Reading the interface of a minibinder with a Tylenchina CID domain

The surface this binder covers is mostly helical, with hydrophobic and aromatic side chains set among charged and polar ones and a short loop at one edge. It belongs to a CID domain-containing protein from Tylenchina. The 69-residue binder meets it with an N-terminal loop and its first and third helices. All structures and outcomes here are computed predictions, not assay measurements.

Target sequence: MDSEVMITFNKALLSVTESKAPISKQKIFDITKAAMNAIRYFKHVVLAIEKFLVKCRSEHKLSGLYVMDSILRQAKKQYKHKDVFAPRFAVNLQNTFTNILTCDTNDRLKVVRVINLWQANEIFKDEK

Starting binder: EEEYYRPRDYDYNPDDFDKISREDFAEALIRLAKFLGLPGAPEVIRRKFREGKGDDGFEVLEDVLREFR

Computed backbone of the complex, before any changes:
Amino acid sequence: MDSEVMITFNKALLSVTESKAPISKQKIFDITKAAMNAIRYFKHVVLAIEKFLVKCRSEHKLSGLYVMDSILRQAKKQYKHKDVFAPRFAVNLQNTFTNILTCDTNDRLKVVRVINLWQANEIFKDEK
Amino acid sequence: EEEYYRPRDYDYNPDDFDKISREDFAEALIRLAKFLGLPGAPEVIRRKFREGKGDDGFEVLEDVLREFR
Repeated sequence: MDSEVMITFNKALLSVTESKAPISKQKIFDITKAAMNAIRYFKHVVLAIEKFLVKCRSEHKLSGLYVMDSILRQAKKQYKHKDVFAPRFAVNLQNTFTNILTCDTNDRLKVVRVINLWQANEIFKDEK
Repeated sequence: EEEYYRPRDYDYNPDDFDKISREDFAEALIRLAKFLGLPGAPEVIRRKFREGKGDDGFEVLEDVLREFR
């Protein structure tokens, strides 16, 4: 995928591996903005994030989850019922979490916190 | 700027999970299992915690995910 918005998104996503944990608010904001700018390509955005979570080292799993969290929250805010990201992430959610659960021990409670927040905010309410 | 990303802090409490009781942690894992659509997993989690094998509840969930895949 060679569109300008996808090139920008993929570059931003890759930069996660260039920083030390914990991931900064600015980096999450930049990745989220790039994902929203690329909403026409939401399937490719989601696939890139899923592939990142499969391949990344254990120290980056939480950061990848935070990228998902930020995109899901922003998409719900902007699109509510018309959001395309939550339905698309839900397709492979169990497999994605299998990879997230290989995170560093110190990150485990933070992963649980994110999921509890997703349930409280009904991020995936209508997903099958 | 130099602030680190934190998931939404609706009612404050950014560090509450560091002080979660065993019962609260077990319940959080049960909620996660239900979120992931793992039938039977809540009962396995409850049993493991009752037996004193829930010190690493995250590992319990990993095992459940592998079992119900």

Each variant changes binder residues in the incumbent, the best design so far, and is compared with it.

1. Do glutamine in place of Arg31, methionine in place of Phe58 and histidine in place of Leu65 leave predicted binding intact? Result: No, they impair it. In the incumbent, Arg31 in the first helix makes a backbone hydrogen bond with target Gln119, while Phe58 and Leu65 in the third cover target Leu101. Weaker hydrophobic cover may be the cost, but the variant cannot be placed reliably.

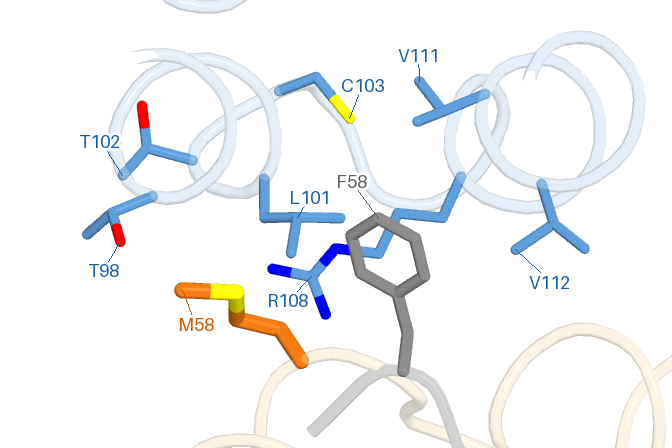
Methionine in place of Phe58 near target Leu101, Arg108 and Val112, with the old side chain gray, the new one orange and target residues blue. Each close-up shows one of several predicted models, with close polar atoms joined by dashes; the text goes by what most predictions agree on, which may be fewer bonds.

2. Is the variant with arginine in place of Glu27 and tryptophan in place of Glu62 a weaker or stronger predicted partner? Result: Stronger, it appears, and it becomes the incumbent. Position 27 has no consistent target contact either way. Glu62 touched only target Leu101; Trp62 also reaches Cys103, Arg108 and Val111 as the binder shifts. A broad ring plausibly suits this largely nonpolar patch better than a carboxylate.

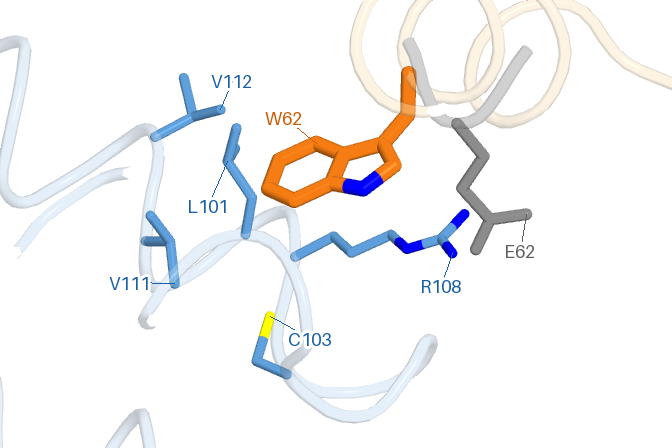
Tryptophan in place of Glu62, poses overlaid, near target Leu101, Cys103, Arg108 and Val111.

3. With asparagine in place of Tyr5 and glutamine in place of Tyr12, do we lose predicted affinity? Result: Yes, it falls sharply. Loop residue Tyr5 lies against target Ile28, Tyr66 and Ser70, hydrogen-bonds to Asp69 and pairs its backbone with Ile23. Tyr12 has no regular partner, so losing the Tyr5 ring is the likelier cause, though the variant's placement is uncertain.

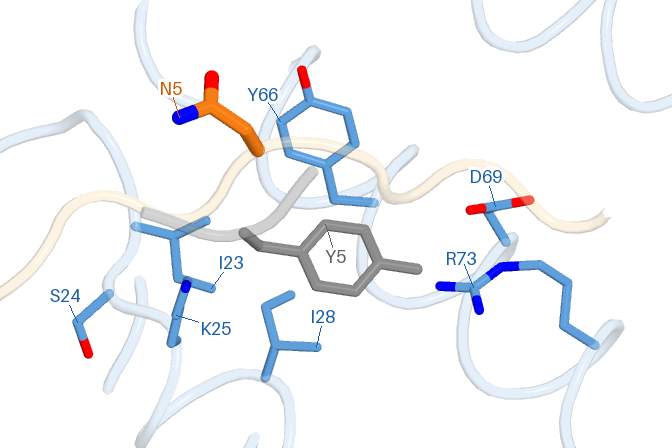
Asparagine in place of Tyr5, near target Ile23, Ile28, Tyr66 and Asp69.

4. Is the variant with arginine in place of Glu3 and valine in place of Phe17 predicted to bind more tightly than the incumbent? Result: No; binding is far weaker. Both are loop positions: Glu3 pairs its backbone with target Lys25, and Phe17 rests against target Arg113. No dependable pose emerges, and these contacts alone do not explain so large a loss.

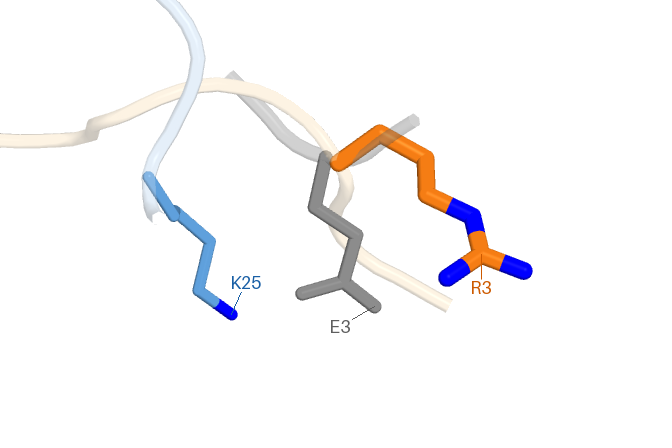
Arginine in place of Glu3, beside target Lys25.

5. Do serine in place of Asp9 and leucine in place of Glu59 preserve modelled binding? Result: No, they impair it severely. Loop residue Asp9 forms a salt bridge with target Arg73, and Glu59 in the third helix grazes target Thr105 and Arg108. Removing acids near arginines may hurt, but the model cannot settle on a pose to show it.

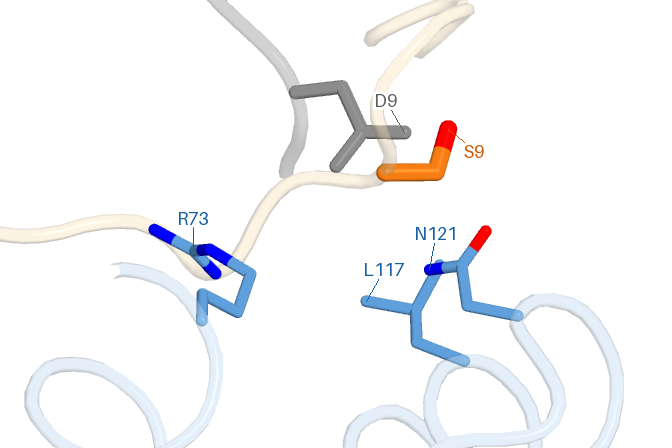
Serine in place of Asp9, near target Arg73, Leu117 and Asn121.

6. Do asparagine in place of Glu3 and tryptophan in place of Phe35 make a weaker or stronger predicted partner? Result: Much weaker, it appears. Glu3 holds the backbone link to target Lys25, and Phe35 in the first helix sits against target Leu93, Gln94 and Glu127. The larger ring may fit poorly, although the unresolved pose leaves that a guess.

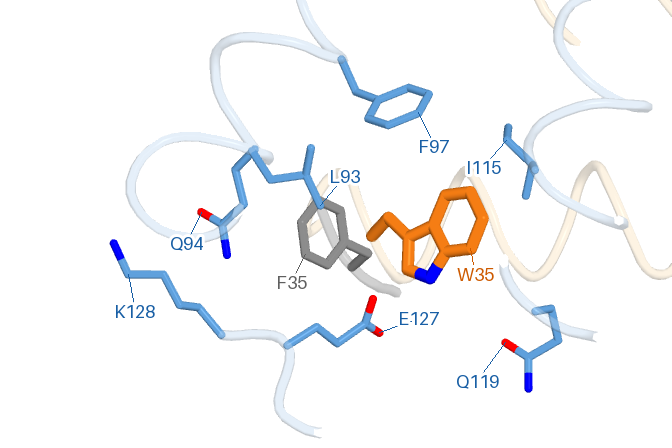
Tryptophan in place of Phe35, laid onto the incumbent's pose, near target Leu93, Gln94 and Phe97.

7. If we put histidine in place of Arg31 and methionine in place of Arg66, do we lose computed affinity? Result: Yes, a great deal. Arg31 leans on target Gln119, while Arg66 in the third helix lies close to the like-charged target Arg108. Any relief of that repulsion fails to rescue the pair, and with no trustworthy pose the cause stays open.

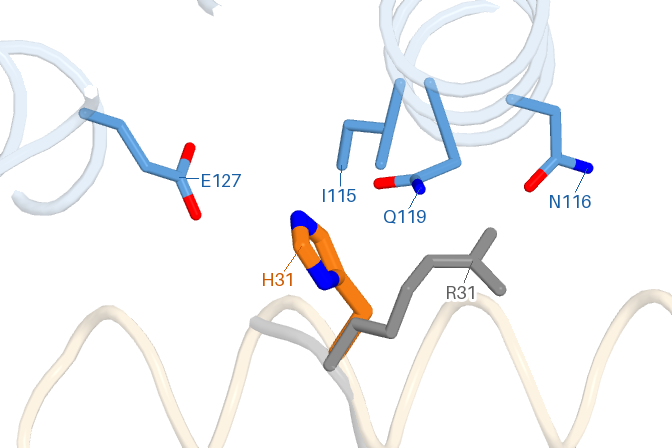
Histidine in place of Arg31, laid onto the incumbent's pose, near target Ile115, Asn116 and Gln119.

8. With glutamine in place of Phe17 and glycine in place of Leu32, is binding predicted to be tighter? Result: No; it is weaker. Gln17 only brushes target Arg113, where the phenyl ring made firm contact. Gly32 gives up leucine's contact with target Phe97 and just skims Ile115. Binder Phe35 gains contacts, but these apparently cannot offset the lost nonpolar bulk.

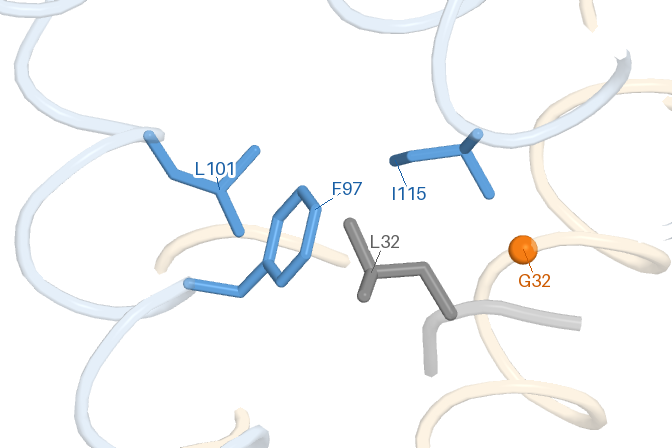
Glycine in place of Leu32, near target Phe97, Leu101 and Ile115.

9. Does predicted binding survive glutamine in place of Arg8 and leucine in place of Phe35? Result: No, it is badly impaired. Loop residue Arg8 has only a glancing contact with target Arg73, whereas Phe35 engages target Leu93, Gln94 and Glu127. That makes the missing aromatic ring the main suspect, though the variant has no credible pose.

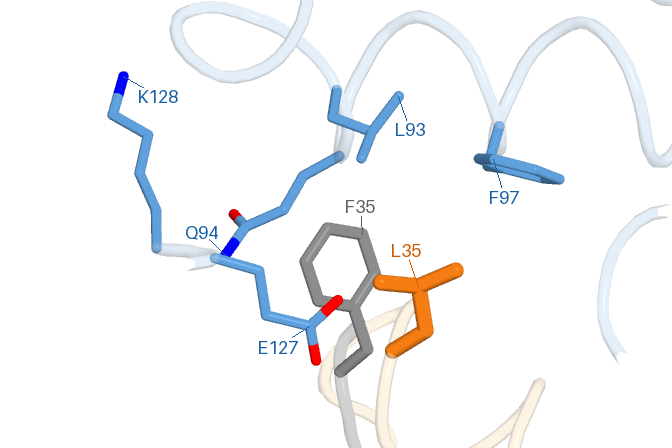
Leucine in place of Phe35, laid onto the incumbent's pose, near target Leu93, Gln94 and Phe97.

10. Is the variant with glycine in place of Ala28 and glutamine in place of Arg31 a weaker or stronger partner in the model? Result: Much stronger, it appears, and both changes carry forward. Ala28 only grazed the target; now Gly28 and binder Asp24 make backbone hydrogen bonds with target Asn116. Gln31 keeps arginine's contact with target Gln119, adds a hydrogen bond to it and reaches Ile115. Dropping the methyl group may let the first helix sit closer. Gln31 also featured in the weaker first variant, so its company seems to matter.

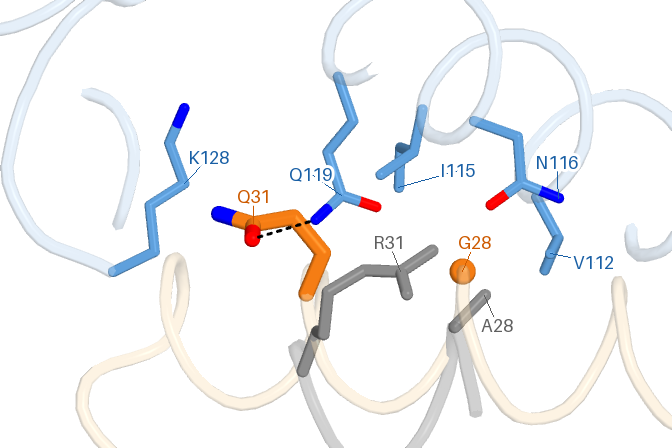
Glycine in place of Ala28 and glutamine in place of Arg31, near target Ile115, Asn116 and Gln119.

11. With leucine in place of Arg8, asparagine in place of Gly37 and glutamine in place of Arg69, do we lose predicted affinity? Result: No, we gain it, and this is the new incumbent. Leu8 settles against target Arg73, which Arg8 only skimmed, and makes a backbone hydrogen bond with it, perhaps helped by reduced charge repulsion. Asn37 newly brushes target Gln94, and terminal Gln69 touches target Leu101 more lightly than arginine did. The credit cannot be divided.

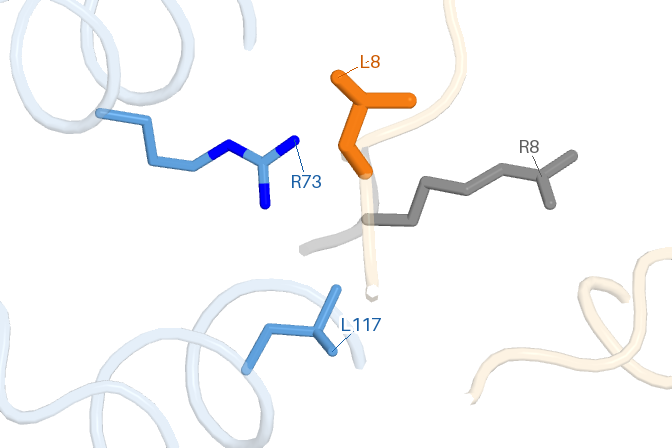
Leucine in place of Arg8, near target Arg73 and Leu117.

12. Is the variant with valine in place of Tyr4 and alanine in place of Phe17 expected to bind more tightly? Result: No, binding is essentially unchanged, so the incumbent stays. Val4 covers target Pro22 as tyrosine does, and Ala17 trades firm contact with target Arg113 for light touches there and at Leu109 and Lys110. Neither loop ring seems essential in this design.

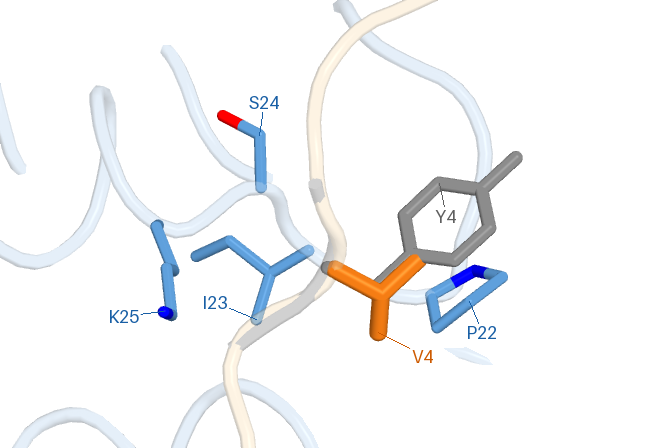
Valine in place of Tyr4, near target Pro22 and Ile23.

13. Do leucine in place of Asp9 and glutamate in place of Trp62 leave computed binding intact? Result: No, they impair it. Leu9 loses a faint contact with target Leu117. Glu62 forms a salt bridge with target Arg108 but gives up tryptophan's cover of Leu101 and Val112. The binder shifts, and its Glu3 loses hold of target Lys25. A charge pair seems a poor substitute for the ring.

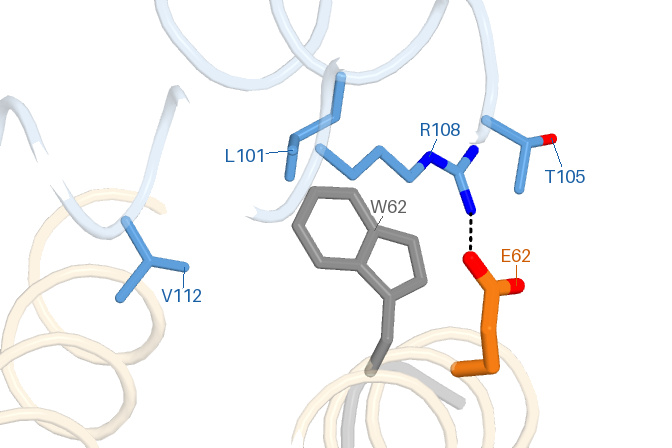
Glutamate in place of Trp62, near target Leu101, Arg108 and Val112.

14. Do tryptophan in place of Phe35 and histidine in place of Leu65 give a weaker or stronger predicted partner? Result: Weaker, it appears. Trp35 meets the same target residues as phenylalanine (Leu93, Phe97, Ile115, Trp118 and Phe124), while His65 loses a slight contact with target Leu101. The hydrogen bonds from Gly28 and Gln31 to the target vanish, possibly because the bigger ring nudges the first helix.

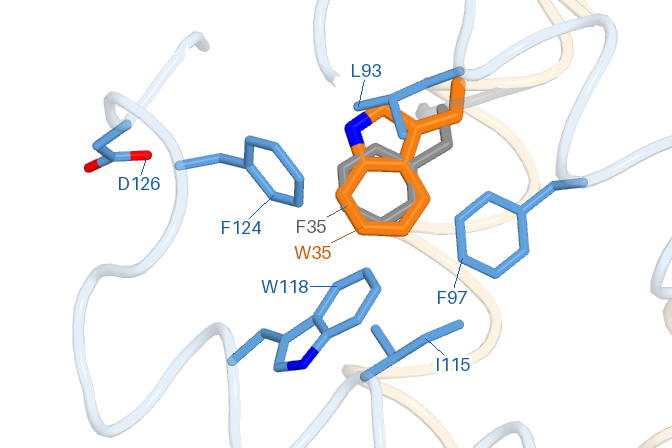
Tryptophan in place of Phe35, near target Leu93, Phe97, Ile115, Trp118 and Phe124.

15. If we put aspartate in place of Glu3 and valine in place of Tyr4, does predicted affinity fall? Result: No, it is kept, with no gain to displace the incumbent. Asp3 loses the salt bridge with target Lys25 but retains the backbone hydrogen bond, and Val4 still meets target Pro22. The salt bridge looks dispensable.

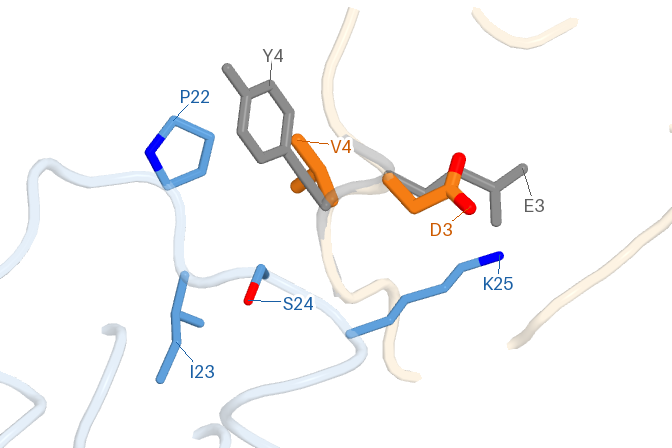
Aspartate in place of Glu3 and valine in place of Tyr4, near target Pro22 and Lys25.

16. With isoleucine in place of both Tyr4 and Trp62, is modelled binding tighter than the incumbent's? Result: No; it is weaker. Ile4 maintains contact with target Pro22, but Ile62 merely grazes target Arg108 and leaves Leu101 and Val112. The hydrogen bonds from Gly28 and Gln31 also disappear. Since position 4 tolerates the similar valine, position 62 probably needs size as well as hydrophobicity.

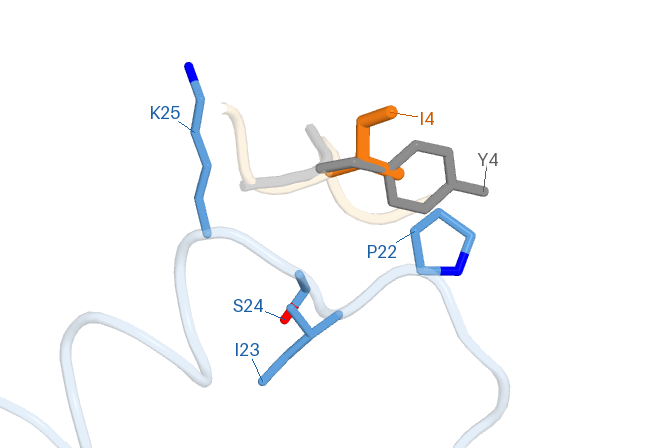
Isoleucine in place of Tyr4, near target Pro22 and Ile23.

17. Do arginine in place of Glu3 and methionine in place of Leu8 leave predicted binding intact? Result: Yes, essentially untouched, and the incumbent stands. Arg3 loses the salt bridge with target Lys25, and Met8 loses leucine's snug contact with target Arg73, yet both backbone hydrogen bonds persist. Arg3 is thus tolerated here, despite its presence in the much weaker fourth variant.

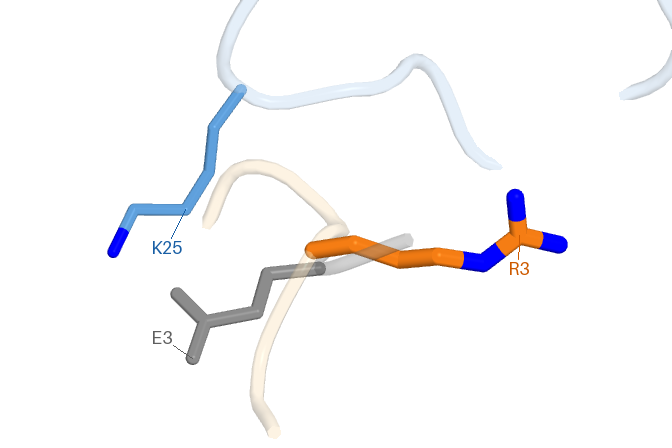
Arginine in place of Glu3, next to target Lys25.

The best design overall is variant 11, which carries Leu8, Arg27, Gly28, Gln31, Asn37, Trp62 and Gln69. It is predicted to bind far better than the starting binder, through a confidently modelled interface.

Final binder: EEEYYRPLDYDYNPDDFDKISREDFARGLIQLAKFLNLPGAPEVIRRKFREGKGDDGFEVLWDVLREFQ

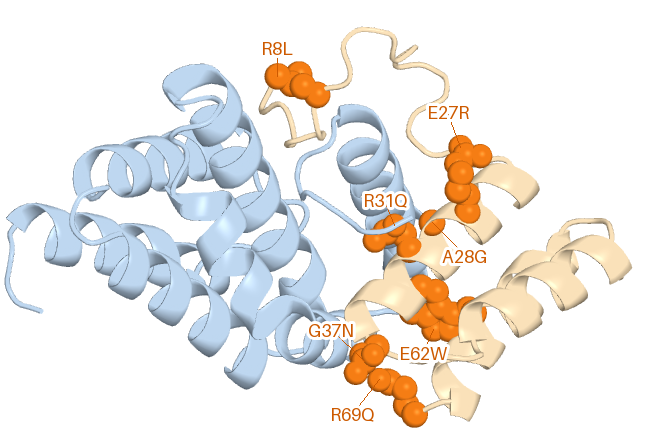
The final complex, with the target pale blue, the binder pale orange and side chains that differ from the start as orange spheres.

For this target, the predictions favor three aromatic anchors on the binder: Tyr5 against target Ile28, Tyr66 and Asp69; Phe35 among target Leu93, Phe97, Ile115, Trp118 and Phe124; and Trp62 across target Leu101, Arg108 and Val112. Between them, they favor Gly28 together with Gln31, hydrogen-bonded to target Asn116 and Gln119, and the nonpolar bulk of Leu32 beside target Phe97.

Along the binder's loop, backbone hydrogen bonds from positions 3, 5 and 8 seem to count for more than the salt bridge with target Lys25. Position 8 accepts leucine or methionine, and positions 3, 4 and 17 allow some variation in the final design. The predictions argue against shrinking the anchors, enlarging Phe35, stripping Leu32 to glycine or trading Trp62 for a salt bridge. Every variant combines changes, so each preference for a single position remains an inference.